A mostly helical protein surface that mixes greasy side chains with acidic and basic ones poses a chemical problem: a partner must cover the nonpolar parts without stranding charges away from water. Here that surface belongs to a phage protein, and the partner is a 63-residue minibinder with two helices.

Target: MGNIPTPKANNFLEELKTIPHLIETLERDANLMSRSLVKSPQWSDMKVSGGVKQSQEDKNIKMLHMVSYYSDQIERLKDRRQEMANLIVQSMGICESHVLLTTYLDCDGDYERARERLNIGNRNKYFMFVRRGKESLELILKNTN

Starting binder: MSIIERFLLLYDEAKRDFLAADDDDDDDDSSSSSSAEEDAVRFLRSFWDLILRMIANNGGLVF

A model of the two together, with the target as the first chain:
């Protein structure tokens, strides 16, 4: 169709779409590493009573670094998500922001799934709000650089 | 202005905007009668739920 180009908005929304998946992946990876690094400490410590304190300290240090790295990355992603969502909410009407946030944060960019979740039976209505939202977002993004 | 205050201030305008989109695009939905108002209210309530979810995810921060 003859849509006005919104390349900055499209890139913005693609980034927004990926953030929940990145957070989920980092949380799963951190959880898996914690389970594989943490053994039954009461039994492991007793069986390795040969004084390998340096090895236990090495495991604790590695676990601390891993937790800190994942925590930092997750917090940066949450901050970026909040920043992007704030921009959407403050720059357009409620209908447009609701449709964009539901589509890209909750529904992975899947228009059919989002339209169903929003209970908007009229396709033209749904895509009108998507289009209006992208156009508003494009204007704001052009003005910020 | 907080996102909660923005929602309350703009609720009636958003409801009209949502309803007007039906009238422009589809005569069949217009002939379907009284459920359009319920659909608009449901749409705005789901936005409220989205706002509350985002607030909870950010430790109570307001946009």
């Amino acid at each position: 169709m003859g849509n006005i180009p919104t390349p900055k908005a499209n890139n913005f929304l693609e980034e927004l779409k990926t953030i929940p998946h990145l957070i989920e992946t980092l949380e799963r990876d951190a959880n898996l590493m914690s389970r594989s690094l943490v053994k039954s400490p009461q039994w492991s410590d007793m069986k390795v009573s040969g004084g390998v304190k340096q090895s236990q300290e090495d495991k604790n240090i590695k676990m601390l670094h891993m937790v800190s790295y994942y925590s930092d990355q997750i917090e940066r992603l949450k901050d970026r998500r909040q920043e992007m969502a704030n921009l959407i909410v403050q720059s357009m009407g409620i209908c447009e922001s609701h449709v964009l946030l539901t589509t890209y944060l909750d529904c992975d960019g899947d228009y059919e799934r989002a339209r169903e979740r929003l209970n908007i039976g009229n396709r033209n209505k749904y895509f009108m709000f998507v289009r209006r939202g992208k156009e508003s977002l494009e204007l704001i993004l052009k003005n910020t650089n | 202005m907080s996102i909660i205050e923005r929602f309350l201030l703009l609720y009636d305008e958003a409801k009209r905007d949502f309803l007007a989109a039906d009238d422009d695009d589809d005569d069949d939905d217009s002939s379907s009668s009284s459920s359009a108002e319920e659909d608009a209210v449901r749409f705005l309530r789901s936005f409220w739920d989205l706002i509350l979810r985002m607030i909870a995810n950010n430790g109570g921060l307001v946009f």

The structures and binding effects described here are plausible, but they are predictions, not measurements. Each candidate is compared with the parent sequence, the best design up to that point.

## Positions 43 and 54

Binder Phe43 nestles among the target's Cys95, His98, Val99, Leu118 and Ile120, while binder Met54 touches target Leu101. What follows from p.Phe43Tyr and p.Met54Phe?

Computed binding goes down. Tyr43 hydrogen-bonds to target His98 but leaves Val99, Phe54 finds no steady partner, and the binder shifts. Either bulkier side chain may fit poorly.

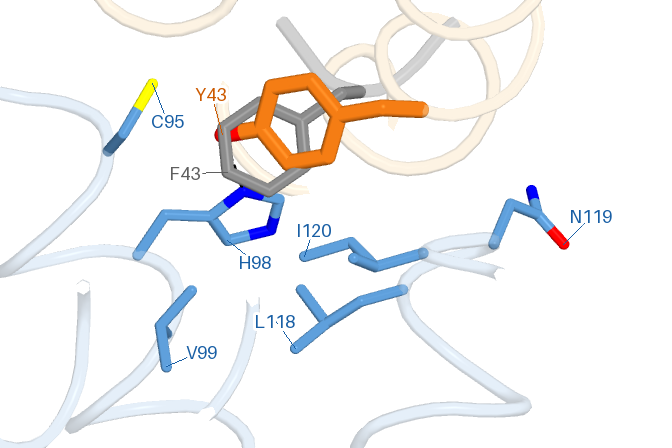
Mutation p.Phe43Tyr near target His98, Val99 and Leu118, with the old side chain gray, the new one orange and target residues blue. Here and below, any dashes link polar atoms that lie close in one sampled model; the description keeps to bonds found in a majority of the models.

## Positions 47 and 63

How do p.Phe47His and p.Phe63Tyr fare, when the first ring rests on target Ile94 and His98 and the second on target Gln82, Ala85 and Asn86?

The predicted loss is large. His47 keeps the old partners, but Tyr63 has no stable contact. Added polarity at either position could be responsible.

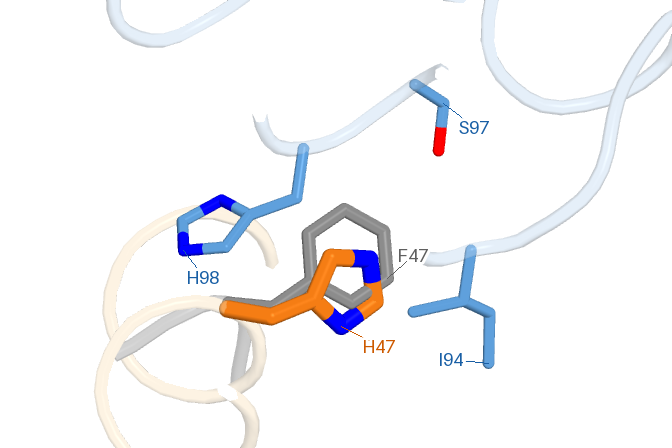
Mutation p.Phe47His beside target Ile94, Ser97 and His98.

## Positions 10 and 25

Binder Leu10 grazes target Ile94, and Asp25, in the binder's loop, has no steady partner. Do p.Leu10His and p.Asp25Thr matter?

Computed binding goes up, and this candidate becomes the parent sequence. His10 still only grazes Ile94 and Thr25 remains free, so the contacts do not explain the gain.

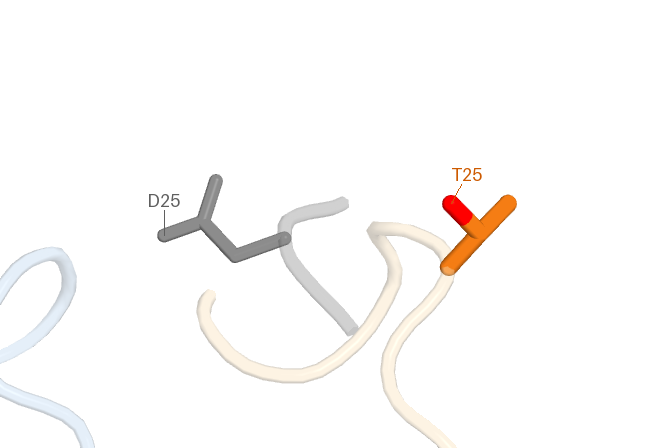
Mutation p.Asp25Thr, with the old binder laid onto the new pose and no target residue near enough to draw.

## Positions 17 and 44

Binder Asp17 forms a salt bridge with target Arg132 but lies near the like-charged target Glu96; binder Leu44 brushes target Ile94. What do p.Asp17Ile and p.Leu44Met do?

Predicted binding is essentially unchanged, so the parent sequence stays. Ile17 takes over packing on target Cys95 and Phe129 from binder Phe18, and Met44 stays marginal. Losing both an attraction and a repulsion may roughly balance out.

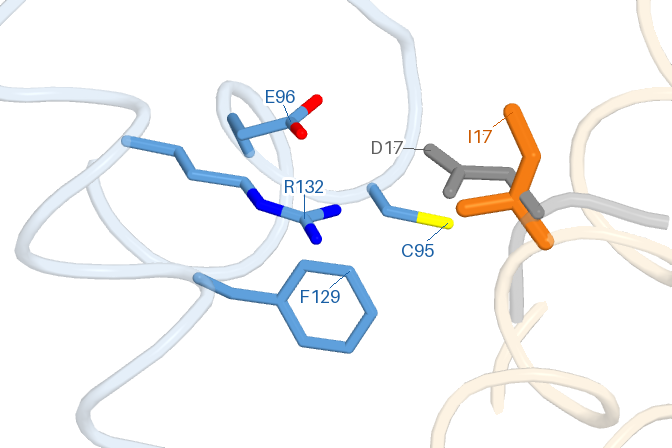
Mutation p.Asp17Ile among target Cys95, Glu96, Phe129 and Arg132.

## Positions 50 and 63

What happens when p.Leu50Phe enlarges a binder residue lying on target Leu101, and p.Phe63Tyr alters the ring against target Gln82 and Asn86?

Computed binding goes down sharply. Phe50 extends to target Leu105 and Asp106, but binder Met54 loses Leu101 and Tyr63 scarcely reaches Asn86. Tyr63 has now appeared in two large losses, which makes its hydroxyl a suspect, though it is never tested alone.

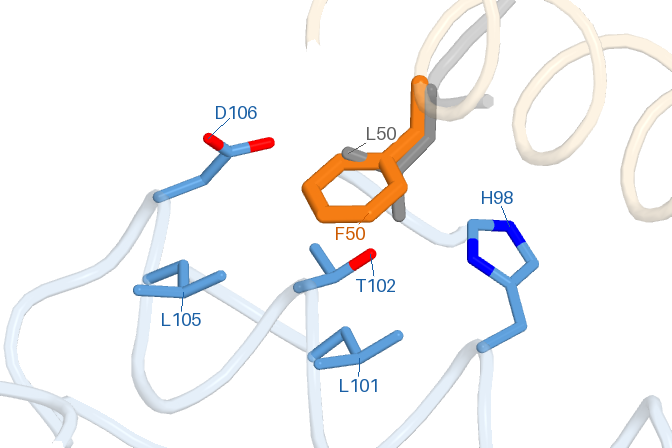
Mutation p.Leu50Phe near target Leu101, Leu105 and Asp106.

## Positions 18 and 21

Binder Phe18 lies against target Cys95, Ile120, Lys125 and Phe129, and binder Ala21 shares the last two. How does the interface respond to p.Phe18Gln and p.Ala21Met?

A large predicted loss follows, with no reliable placement of the binder. Glutamine probably covers this nonpolar patch poorly, and methionine may be too long for alanine's space.

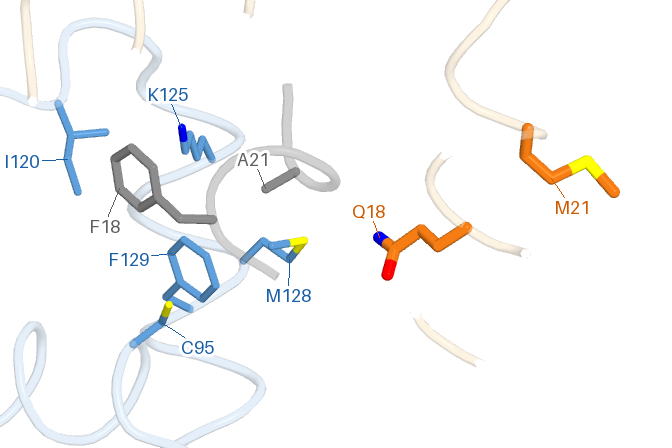
Mutations p.Phe18Gln and p.Ala21Met, laid onto the earlier pose beside target Cys95, Ile120, Lys125 and Phe129.

## Positions 3 and 44

Binder Ile3 contacts target Val89, and binder Leu44 skims target Ile94. What is the effect of p.Ile3Leu with p.Leu44Met?

Computed binding goes down steeply. Both new residues keep the old partners, yet binder Phe18 again loses target Cys95 and Phe129. Isoleucine's branching may matter at position 3, or Met44 may be costly without Ile17 to cover that patch.

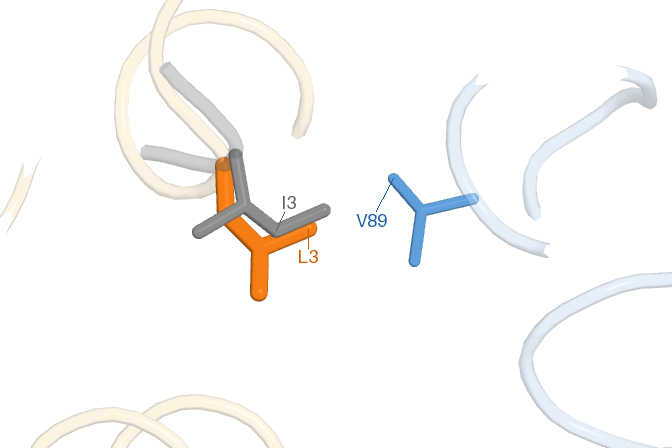
Mutation p.Ile3Leu against target Val89.

## Positions 11 and 46

Where do p.Tyr11Glu and p.Ser46Pro lead, given that binder Tyr11 just reaches target Ile94 and binder Ser46 hydrogen-bonds to target His98?

They bring a large predicted loss and an uncertain binding pose. Proline lacks serine's hydroxyl and probably distorts the second helix, while glutamate may put charge too near a greasy surface.

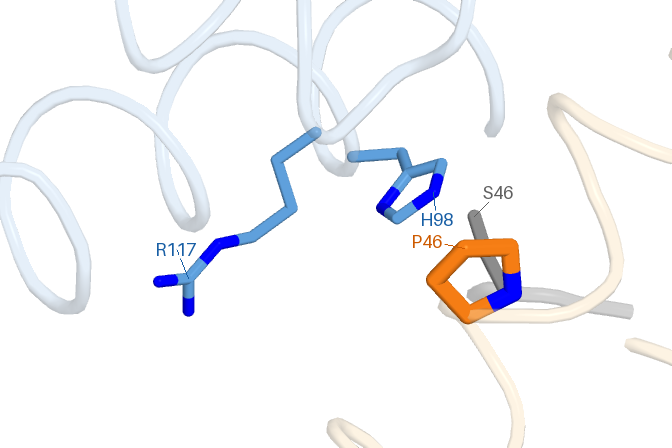
Mutation p.Ser46Pro near target His98 and Arg117.

## Positions 54 and 63

Binder Met54 touches target Leu101, and binder Phe63 meets target Gln82 and Asn86. How does leucine serve at both, in p.Met54Leu and p.Phe63Leu?

Computed binding goes down. Leu54 moves to target Leu105, and Leu63 retains only Asn86. Both remain hydrophobic, which suggests that shape counts too.

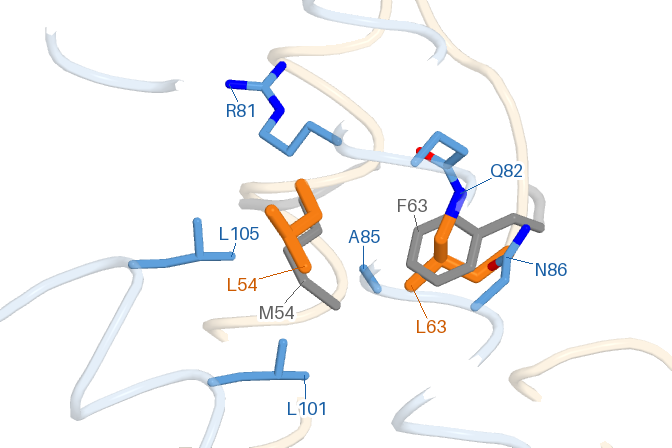
Mutations p.Met54Leu and p.Phe63Leu near target Gln82, Asn86, Leu101 and Leu105.

## Positions 22 and 43

Binder Asp22 pairs with the charge of target Lys125, and binder Phe43 fills the pocket around target Val99 and Leu118. What comes of p.Asp22Asn and p.Phe43Gln?

The result is a large predicted loss, and the binder cannot be placed with confidence. Asparagine cannot form the salt bridge and glutamine is a polar filling for a greasy pocket; either could account for it.

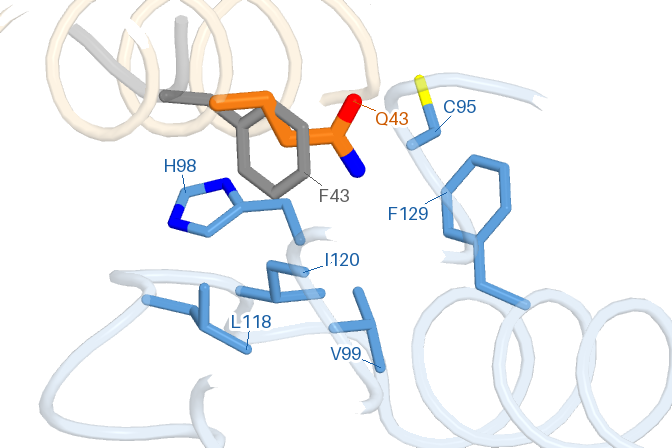
Mutation p.Phe43Gln, laid onto the earlier pose among target Cys95, His98, Val99, Leu118 and Ile120.

## Positions 47 and 53

What do p.Phe47Tyr and p.Arg53Ile do to a binder whose Phe47 rests on target Ile94 and His98, and whose Arg53 forms a salt bridge with target Asp106?

Computed binding goes down. Tyr47 keeps its packing and adds a hydrogen bond to target Ser97, but Ile53 has no lasting contact, and the packing of binder Met54 and Phe63 thins. The lost salt bridge plausibly outweighs the new bond.

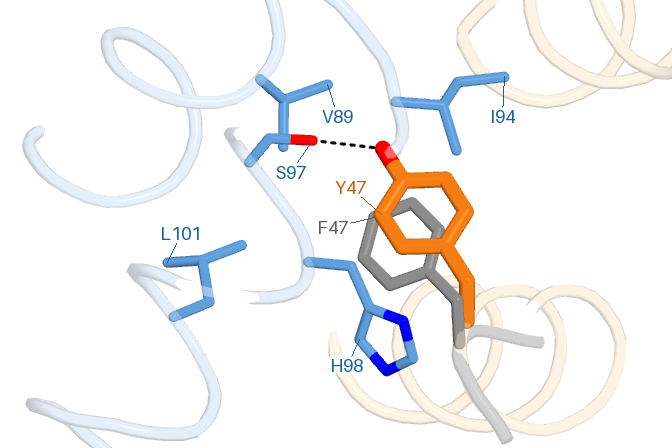
Mutation p.Phe47Tyr beside target Ile94, Ser97 and His98.

## Positions 46 and 50

Binder Ser46 bonds to target His98, and binder Leu50 covers target Leu101. What happens with p.Ser46Lys and p.Leu50Lys?

The predicted loss is large, and no dependable pose emerges. Lysines one helical turn apart may repel each other, and burying a charge against Leu101 is likely to be costly.

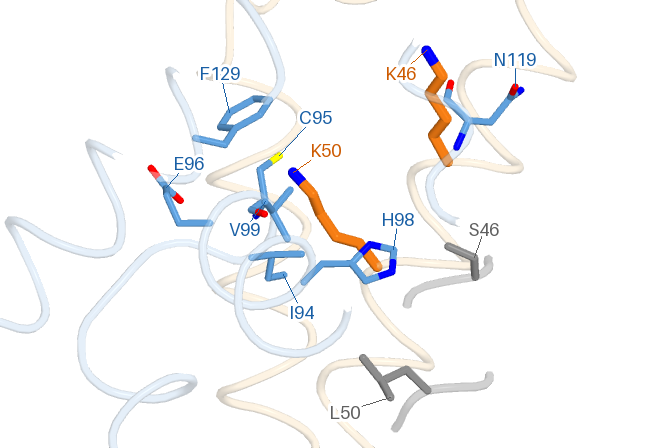
Mutations p.Leu50Lys and p.Ser46Lys, laid onto the earlier pose, with target residues including Ile94, His98 and Val99.

## Positions 14 and 54

How do p.Ala14Met and p.Met54Ile play out, with binder Ala14 against target Ile94 and binder Met54 against target Leu101?

Computed binding goes down heavily, leaving the binder's position in doubt. Methionine may crowd Ile94, and isoleucine, branched near the backbone, may suit the helix less well.

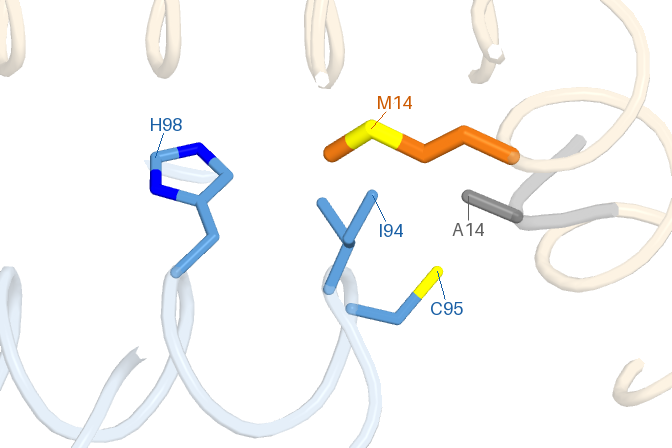
Mutation p.Ala14Met near target Ile94, Cys95 and His98.

## Positions 22 and 47

Binder Asp22 forms a salt bridge with target Lys125, and binder Phe47 lies on target Ile94 and His98. What results from p.Asp22Gln and p.Phe47Ser?

This candidate shows a large predicted loss. Gln22 manages only a hydrogen bond to Lys125, and Ser47 holds His98 but leaves Ile94. Losing the charge pair and the broad ring may both contribute.

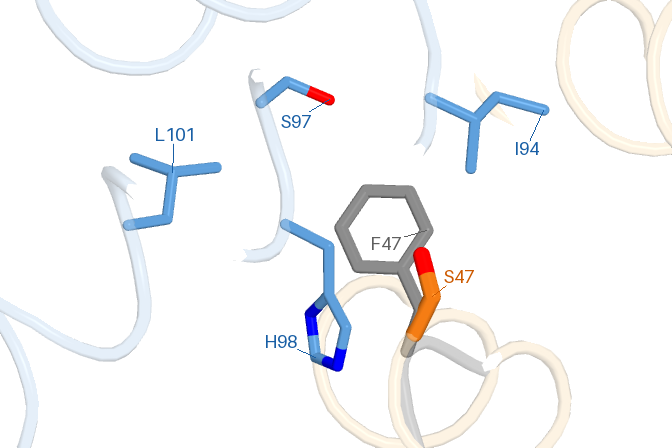
Mutation p.Phe47Ser near target Ile94, His98 and Leu101.

## Positions 57 and 61

Binder Asn57 hardly reaches target Arg81, and binder Leu61 has no steady partner. What do p.Asn57Glu and p.Leu61Lys change?

Computed binding goes up, making this the new parent sequence. Glu57 forms a salt bridge with target Arg81, and Lys61 pairs with target Glu75 and Asp79; they also make backbone hydrogen bonds with target Lys78 and Gln82, respectively. Complementary charges probably anchor this end, although neither mutation is tested alone. Meanwhile, binder Phe47 replaces Met54 on target Leu101.

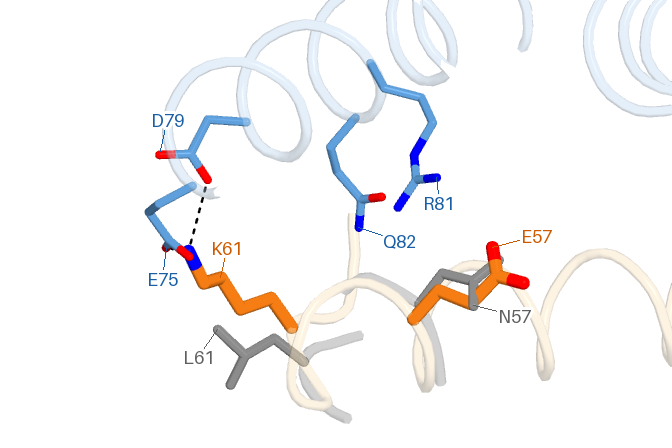
Mutations p.Asn57Glu and p.Leu61Lys facing target Glu75, Asp79, Arg81 and Gln82.

## Positions 26 and 46

Binder Asp26 has no regular contact, while binder Ser46 hydrogen-bonds to target His98. Do p.Asp26Gly and p.Ser46Gln make a difference?

Predicted binding holds about level, and the parent sequence is kept. Gly26 remains free, and Gln46 bonds to the backbone of target Arg117 instead. One hydrogen bond seems to substitute for another.

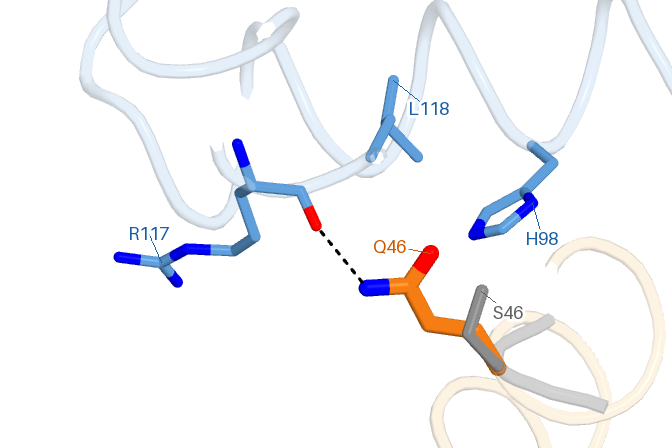
Mutation p.Ser46Gln near target His98, Arg117 and Leu118.

## The resulting design

The best design carries p.Leu10His, p.Asp25Thr, p.Asn57Glu and p.Leu61Lys. It shows a large predicted gain over the start, with a confidently modelled interface.

Final binder: MSIIERFLLHYDEAKRDFLAADDDTDDDDSSSSSSAEEDAVRFLRSFWDLILRMIAENGGKVF

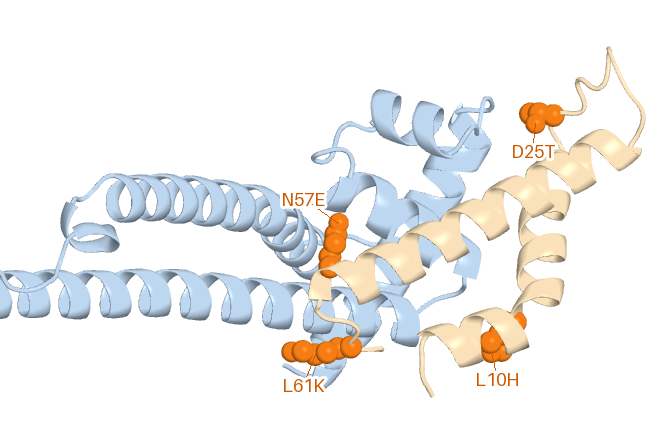
The final complex, with the target pale blue, the binder pale orange and side chains that differ from the start as orange spheres.

## What the target wants

Because mutations come in pairs, preferences at single positions are inferences. The predictions favor phenylalanine at binder positions 18, 43 and 47, covering the largely nonpolar surface around target Ile94, Cys95, Val99, Ile120 and Phe129, and at 63, against target Ala85 and Asn86. They also favor retaining the binder's Ile3, Leu50 and Met54, small residues at 14 and 21, and a neutral hydrogen-bonding side chain at 46.

Around this core, the predictions favor matched charges: binder Asp22 with target Lys125, Arg53 with target Asp106, Glu57 with target Arg81, and Lys61 with target Glu75 and Asp79. They argue against removing these charges, making the aromatic anchors polar, or putting proline or lysine into the contact-rich middle of the second helix.